Engineer: The target is a bacterial methionine synthase, possibly just one domain of it: MVKDGLTIVDEYLIPALDVVGRKYERGEIFLPQLIQSAETVKSAFIVIKENMNLEEEKQVSKGKIILATVKGDIHDIGKNIVKIILENYGFDIIDLGKDVPIANIVETAKKENIKLVGLSALMTTTVKSMEDTIKSLRENKVKCKIFVGGAVLNQEYADMIKADYYAKDAQEAVKIAQNLFKDINE

The starting design is a 67-residue minibinder: MSEEEEERRERRELRRRLRMILRIQEEFADEQEEYLDSLGGGSPEIERQYEEIRELREKIREARAAQ

A model of the two together, with the target as the first chain:
């Protein structure tokens, strides 16, 4: 039963929130779905409330990740969802925000010895900023892997701009981070 | 690990994920409210969305109280 609940959350609720986030970035609003989702969460708490302990375990950091929406881009509910989910999985997030200058990303990645950078672009006009950011990281010899996401991206374009990974949703971003930091920590 | 220890860990993980979902829903409410604030009030569509945001926040609060 609890394992079924985790499956429902991971395979149904989280992906649904990703879809809502992507549509929200396009100006589509789905508040009634969020209201229904909150009712579902309430019902789930009621079911599992019995046998609850108040104690929570602190998690050891699995790794440090930069998230940034590229220069010229000002909206990013999708990046914020990815941040919240990655934090829940135990990663420390350096969230540089939106409209982030390339130099800030490069400098922070060097200063913090970052192994993974996530970039977001929400408009076709700002995907060039994403490409320039990737080039600058490479030219500055920053030894990090780069994943990209956002409403206007796909796997083919990610390959063309030489990103290491494309994350179509938050679950893919989690898998990328988990695999990368598993390899590093071994 | 005993079956009981594994079930307790899974319950804690489920609770963490449910709280995470509420945090994400609250993020949506916050961002939409900020956007509506920037537009000014007065249209029926804007007021309807404010009402939906209030309902969403109420449901989030109720869910947090149920945990």
């Amino acid at each position: 039963m609890v394992k079924d609940g985790l499956t429902i959350v991971d395979e149904y609720l989280i992906p649904a929130l990703d879809v809502v986030g992507r549509k929200y970035e396009r100006g589509e609003i789905f508040l009634p779905q969020l209201i229904q989702s909150a009712e579902t969460v309430k019902s789930a708490f009621i079911v599992i409330k019995e046998n609850m302990n108040l104690e929570e375990e602190k998690q050891v950091s699995k790794g440090k990740i930069i998230l940034a929406t590229v220069k010229g881009d000002i909206h990013d509910i999708g990046k914020n969802i990815v941040k919240i989910i990655l934090e829940n999985y135990g990663f420390d997030i350096i969230d540089l925000g939106k409209d982030v200058p390339i130099a800030n990303i490069v400098e922070t990645a060097k200063k913090e010895n970052i192994k993974l950078v996530g970039l977001s672009a929400l408009m076709t006009t700002t995907v060039k900023s994403m490409e320039d950011t990737i080039k600058s990281l490479r030219e500055n010899k920053v030894k990090c892997k780069i994943f990209v996401g956002g409403a206007v991206l796909n796997q083919e374009y990610a390959d063309m701009i030489k990103a290491d990974y494309y994350a179509k949703d938050a679950q893919e971003a989690v898998k990328i981070a988990q695999n990368l930091f598993k390899d590093i920590n071994e | 690990m005993s079956e009981e220890e594994e079930e307790r860990r899974e319950r804690r993980e489920l609770r963490r994920r449910l709280r995470m979902i509420l945090r994400i829903q609250e993020e949506f409410a916050d961002e939409q409210e900020e956007y509506l604030d920037s537009l000014g009030g007065g249209s029926p569509e804007i007021e309807r969305q404010y009402e939906e945001i209030r309902e969403l926040r109420e449901k989030i609060r109720e869910a947090r109280a149920a945990q």

What does the site look like?

Analyst: It is mostly helical. Binder helix 1 lays L14, L18, I21, I24 and F28 along a hydrophobic surface that includes target V9, L17, V41 and I85, while its arginines pair with target D10, E56, E57 and E87. Helix 2 covers target L31, I35, E39 and K42. Every structure and every effect on binding here is a computational prediction, not a measurement.

Engineer: What does Q25I+E27L do?

Analyst: It is predicted to be strongly beneficial and becomes the running best, the base for subsequent edits. These helix 1 positions give up hydrogen bonds to target S37 and N80. I25 still rests against target S37 and A38, while L27 adds target I81 and I84 to its contacts. Covering more nonpolar surface probably outweighs the lost bonds, though neither edit is isolated.

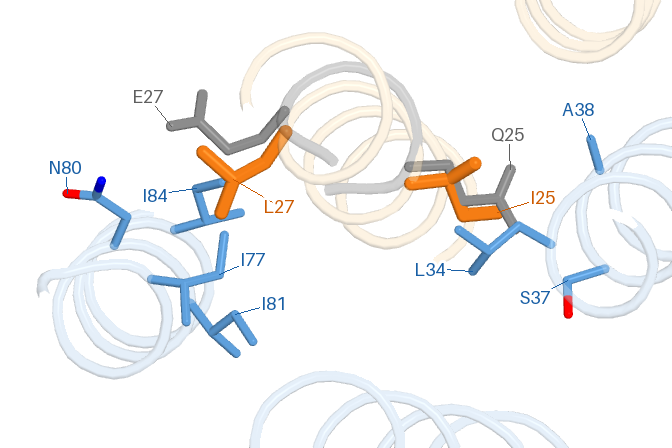
Q25I+E27L, with old side chains gray, new ones orange, and target residues including S37, A38, I81 and I84 blue. Throughout, dashed lines are the polar contacts of just the one model drawn; a bond that most other predictions lack is treated as absent in the text.

Engineer: And L14G?

Analyst: That is predicted to be deleterious. The leucine meets target V2, G5, L6 and I48, whereas glycine only grazes the last two. Glycine likely leaves a gap and may also loosen helix 1.

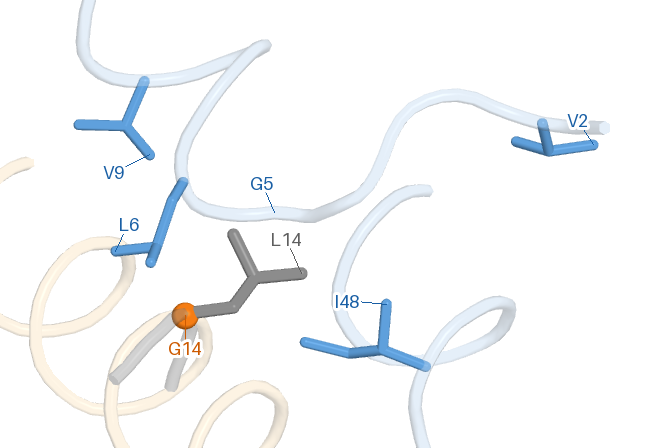
L14G beside target V2, G5, L6 and I48.

Engineer: How about R9E+R11L+Q32H+I46E?

Analyst: The prediction is beneficial, so all four carry forward. Position 11 trades target V2 for M52 and L54, suitable partners for leucine, and binder R15 gains a hydrogen bond to target L54's backbone. H32 stays against target Y24 and I29 without glutamine's hydrogen bonds. Positions 9 and 46 make no lasting contact. The new loop contacts may explain the gain, but credit belongs to the set.

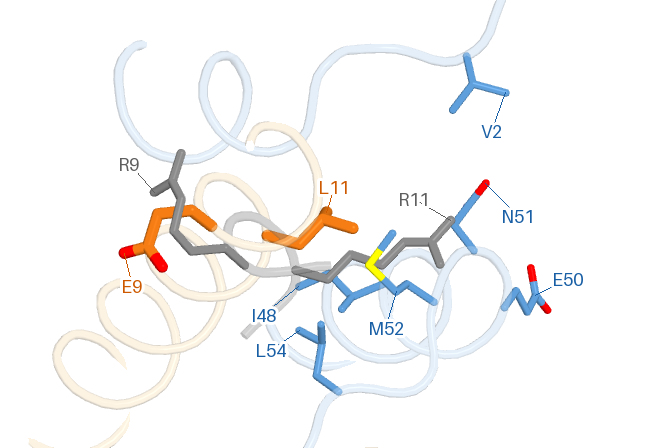
R9E+R11L with target V2, I48, M52 and L54.

Engineer: What happens with I21V+I25Q+L27A+E31Y?

Analyst: This design is predicted to be strongly deleterious. V21 loses target V9 and L13 while reaching V41, and A27 surrenders most of leucine's packing. Q25 recovers its bond to target S37, and Y31 keeps the contacts with target Y24 and I77. Thinner hydrophobic coverage is the likely cost.

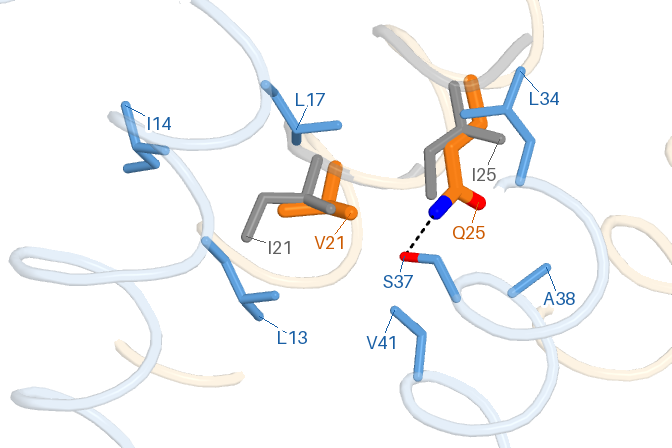
I21V+I25Q among target L13, L17, S37, A38 and V41.

Engineer: And E7L+M20T?

Analyst: The pair is predicted to be deleterious. Early in helix 1, L7 picks up target V2 and M52, while T20 keeps target I85 and N88 and adds a hydrogen bond to the latter. Binder F28 loses target Y24, but the contacts offer no clear explanation.

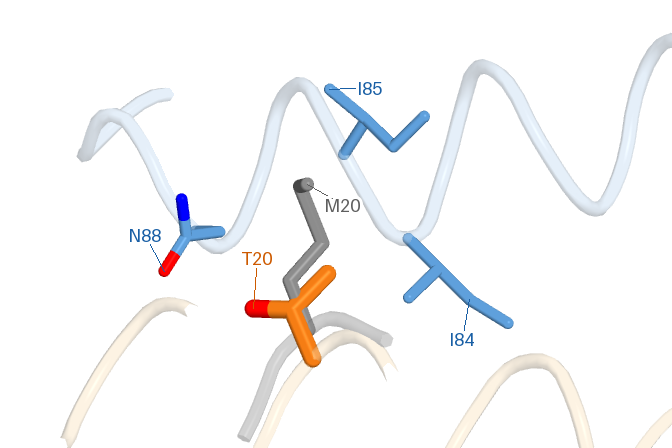
M20T near target I84, I85 and N88.

Engineer: What about K59L+E62D, on helix 2?

Analyst: The predicted effect is neutral, so the running best stands. L59 exchanges a salt bridge to target E39 for contact with target I35, perhaps an even trade. D62 preserves the salt bridge to target K42.

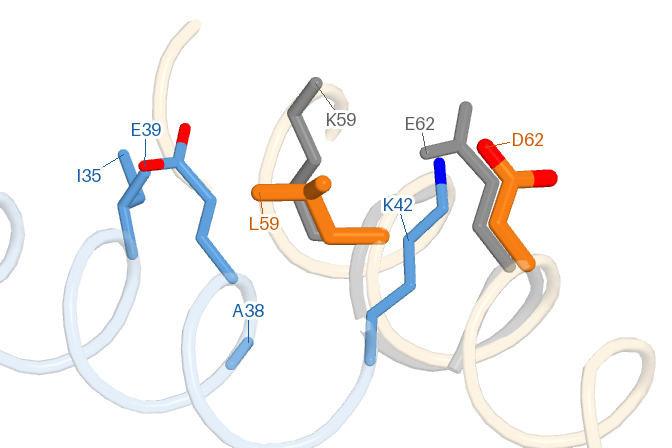
K59L+E62D facing target I35, E39 and K42.

Engineer: And K59H?

Analyst: It is also predicted to be neutral. Histidine touches target I35 and hydrogen-bonds to target E39. Lysine's salt bridge therefore looks replaceable.

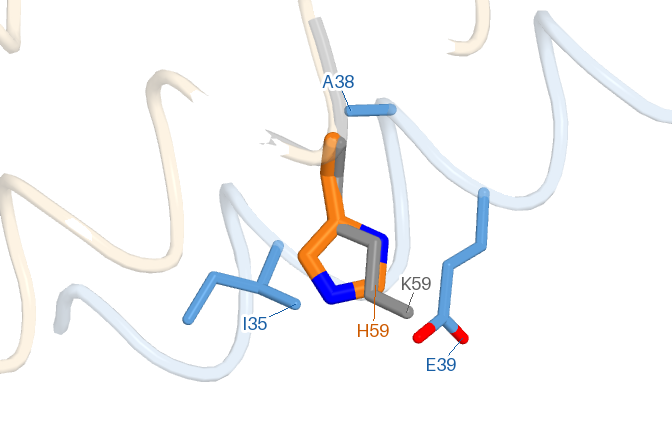
K59H beside target I35, A38 and E39.

Engineer: How does L18F+F28I+E31D+L56G fare?

Analyst: It comes out as strongly deleterious in the prediction. F18 adds target I48 and D31 hydrogen-bonds to target Y24. However, I28 loses target V20, G21 and I77, and G56 all but abandons target L34 and I35. Removing bulk from both helices plausibly dominates, though the individual effects are unresolved.

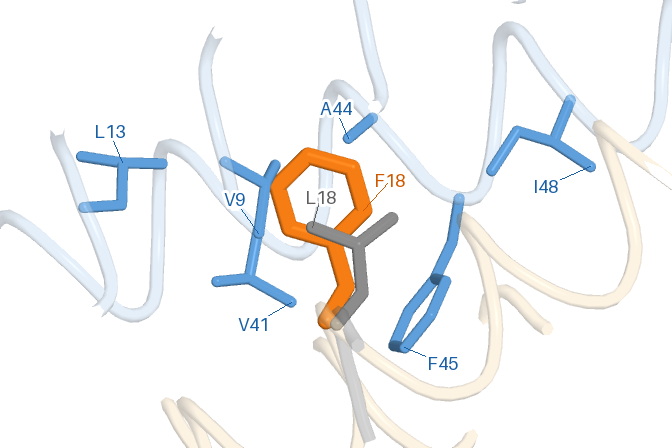
L18F among target V9, V41, A44, F45 and I48.

Engineer: What does R12L+E62Y do?

Analyst: It is predicted to be neutral and is not kept. L12 touches target L54 and E57 as arginine does, and Y62 stays against target K42 without the salt bridge. Neither charge appears essential.

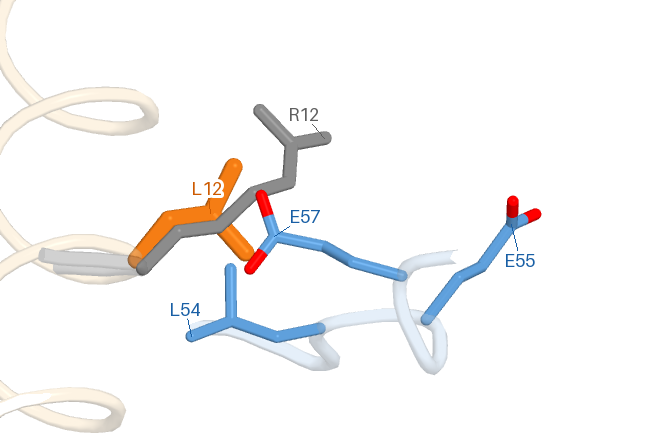
R12L next to target L54, E55 and E57.

Engineer: And R19N+L56M?

Analyst: A strongly deleterious effect is predicted. N19 retains target F45 but loses the salt bridge to target E56. M56 adds target L31, which binder I53 loses. The missing charge pair may matter, but so may the rearranged helix 2 packing.

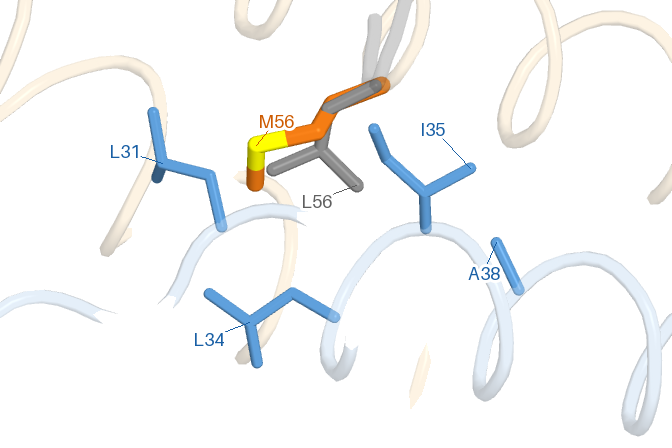
L56M against target L31, L34, I35 and A38.

Engineer: What about R15I+E31F?

Analyst: These are predicted to be strongly deleterious together. R15 hydrogen-bonds to the backbone of target L54 and E55, which an isoleucine side chain cannot do, and I15 touches target I48 instead. F31 keeps target Y24 and I77. Releasing the loop is a plausible cause, although the new ring could contribute.

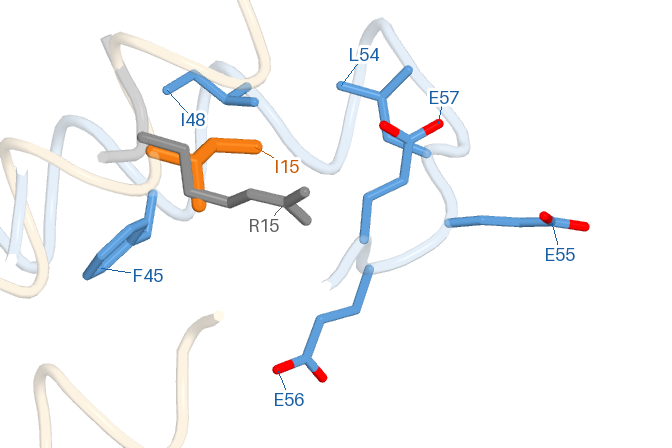
R15I with target I48, L54 and E55.

Engineer: And E31D alone?

Analyst: It is predicted to be beneficial and joins the running best. The shorter acid remains near target D76, a like charge, but adds a hydrogen bond to target Y24, suggesting a better-placed carboxylate. Binder E34 also gains a salt bridge to target K98, and binder I21 reaches target I14. The companion edits apparently mask this benefit in the earlier design containing E31D.

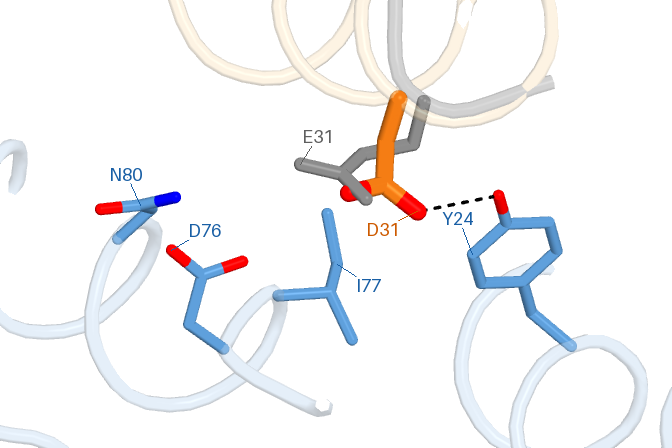
E31D near target Y24, D76, I77 and N80.

Engineer: What happens with L14R+F28I+D31Y+E52F?

Analyst: The prediction is strongly deleterious, and the binder shifts position. R14 loses target G5 and I48, while I28 retains only a glancing touch on target L34. Y31 bonds to target D76 and N80 in place of Y24, and F52 moves from target L31 and P32 to I35, A38 and K42. Weakening two hydrophobic anchors may let the binder slide.

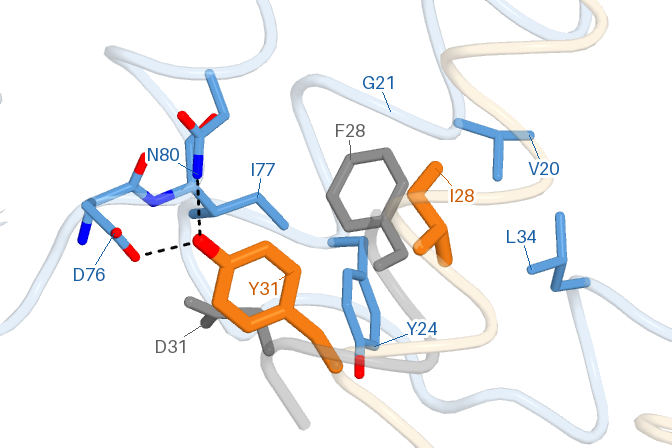
F28I+D31Y with target V20, Y24, L34, D76 and N80.

Engineer: And R17G+L18A+I24A+E34I?

Analyst: It is predicted to be strongly deleterious, with no reliable placement from which to read new contacts. The edits remove side chains that form salt bridges with target D10 and K98, and shrink those covering target V41, F45, I84 and I85. Together, that probably strips too much from helix 1.

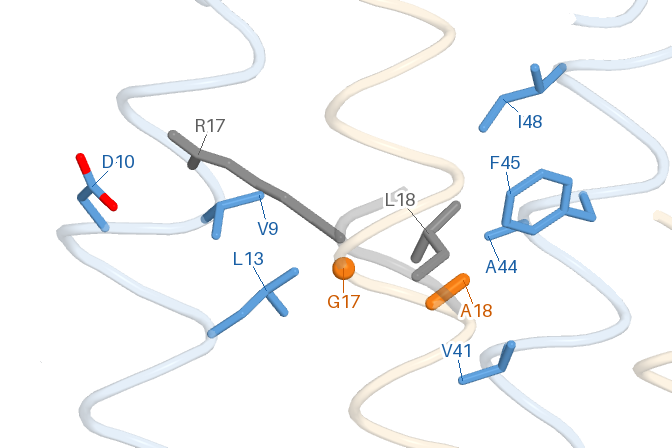
R17G+L18A with target V9, D10, V41 and F45.

Engineer: What does I24Y do?

Analyst: This single edit is predicted to be strongly deleterious. The tyrosine keeps target I84 but exchanges I85 for I81. Binder I21 loses target I14 and binder F28 loses target V20, despite gains elsewhere. A large ring with a polar tip seems to fit poorly here and disturb its neighbors.

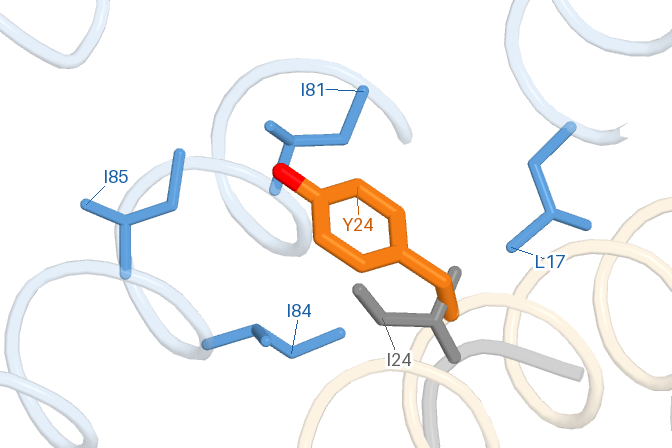
I24Y among target L17, I81, I84 and I85.

Engineer: And L11V?

Analyst: Valine is predicted to be deleterious. It keeps target V2, M52 and L54 but misses I48, and binder R15 loses both hydrogen bonds to the target loop's backbone. Leucine's extra reach may help hold that arrangement together.

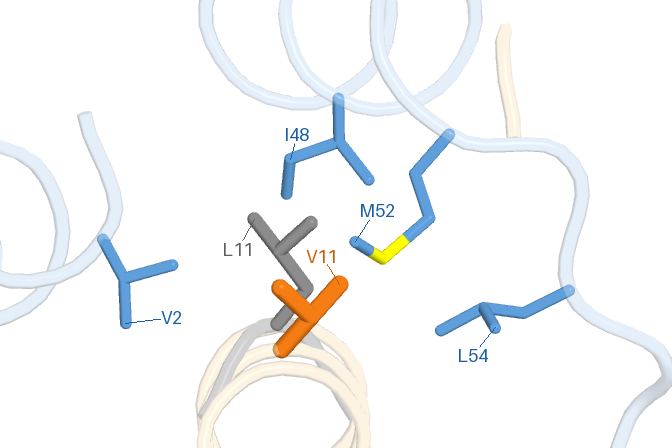
L11V beside target V2, I48, M52 and L54.

Engineer: How about R12N+I21Y+L27W+A63D?

Analyst: The combination is predicted to be strongly deleterious, and its placement is too uncertain to assign contacts. In the running best, I21 sits among target V9, L13, I14 and L17, and L27 against target I77, I81 and I84. Large rings may crowd those sites, though the edits facing target L54 and K42 could share the blame.

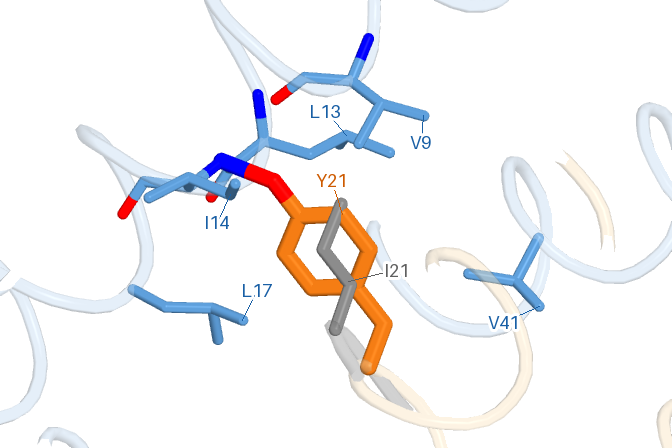
I21Y with target V9, L13, I14 and L17.

Engineer: And I21Y+I24A+H32F+K59F?

Analyst: Here the predicted effect is strongly deleterious. Y21 gains a hydrogen bond to target S37 but leaves target V9 and I14, and A24 exchanges target I84 and I85 for L17. Position 32 loses a backbone hydrogen bond to target Y24, and position 59 its salt bridge. Since other designs tolerate losing that bridge, the helix 1 edits are likelier causes.

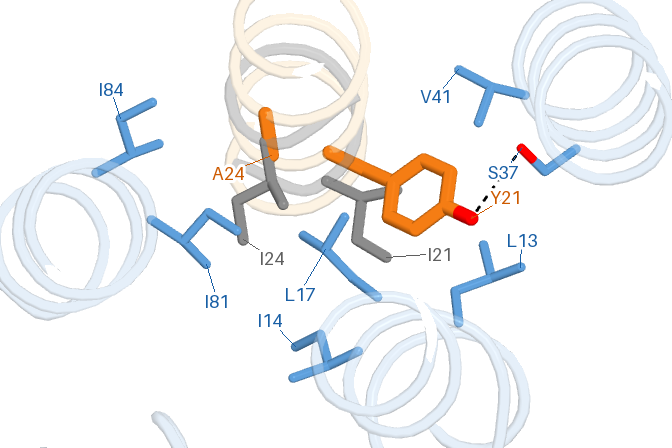
I21Y+I24A among target I14, L17, S37 and I84.

Engineer: Which design is best overall?

Analyst: The one carrying R9E+R11L+Q25I+E27L+E31D+Q32H+I46E, a set predicted to be strongly beneficial relative to the start, with a confidently modelled interface: MSEEEEEREELRELRRRLRMILRIIELFADDHEEYLDSLGGGSPEEERQYEEIRELREKIREARAAQ

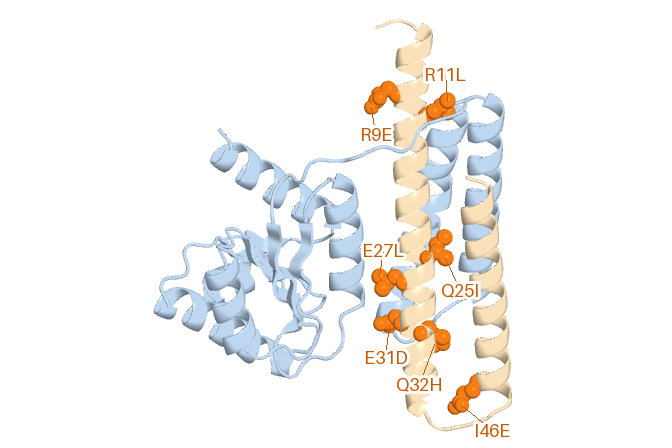
The final complex, with the target pale blue, the binder pale orange, and side chains that differ from the start as orange spheres.

Engineer: So what does this target want from a binder?

Analyst: The predictions favor a closely fitted hydrophobic face on helix 1. Single edits support leucine at binder positions 11 and 14 and isoleucine at 24. Combined edits point to I21, I25, L27 and F28, with L18 and helix 2's L56 extending the packing.

Around that face, they favor aspartate at 31 to bond with target Y24 and, less certainly, arginines at 15 and 19 to hold the target loop. Binder positions 12, 59 and 62 tolerate the replacements tried. The predictions argue against shrinking the hydrophobic anchors or placing tyrosine at 24, and every design with an aromatic at 21 or 31 fares much worse, though always alongside other edits.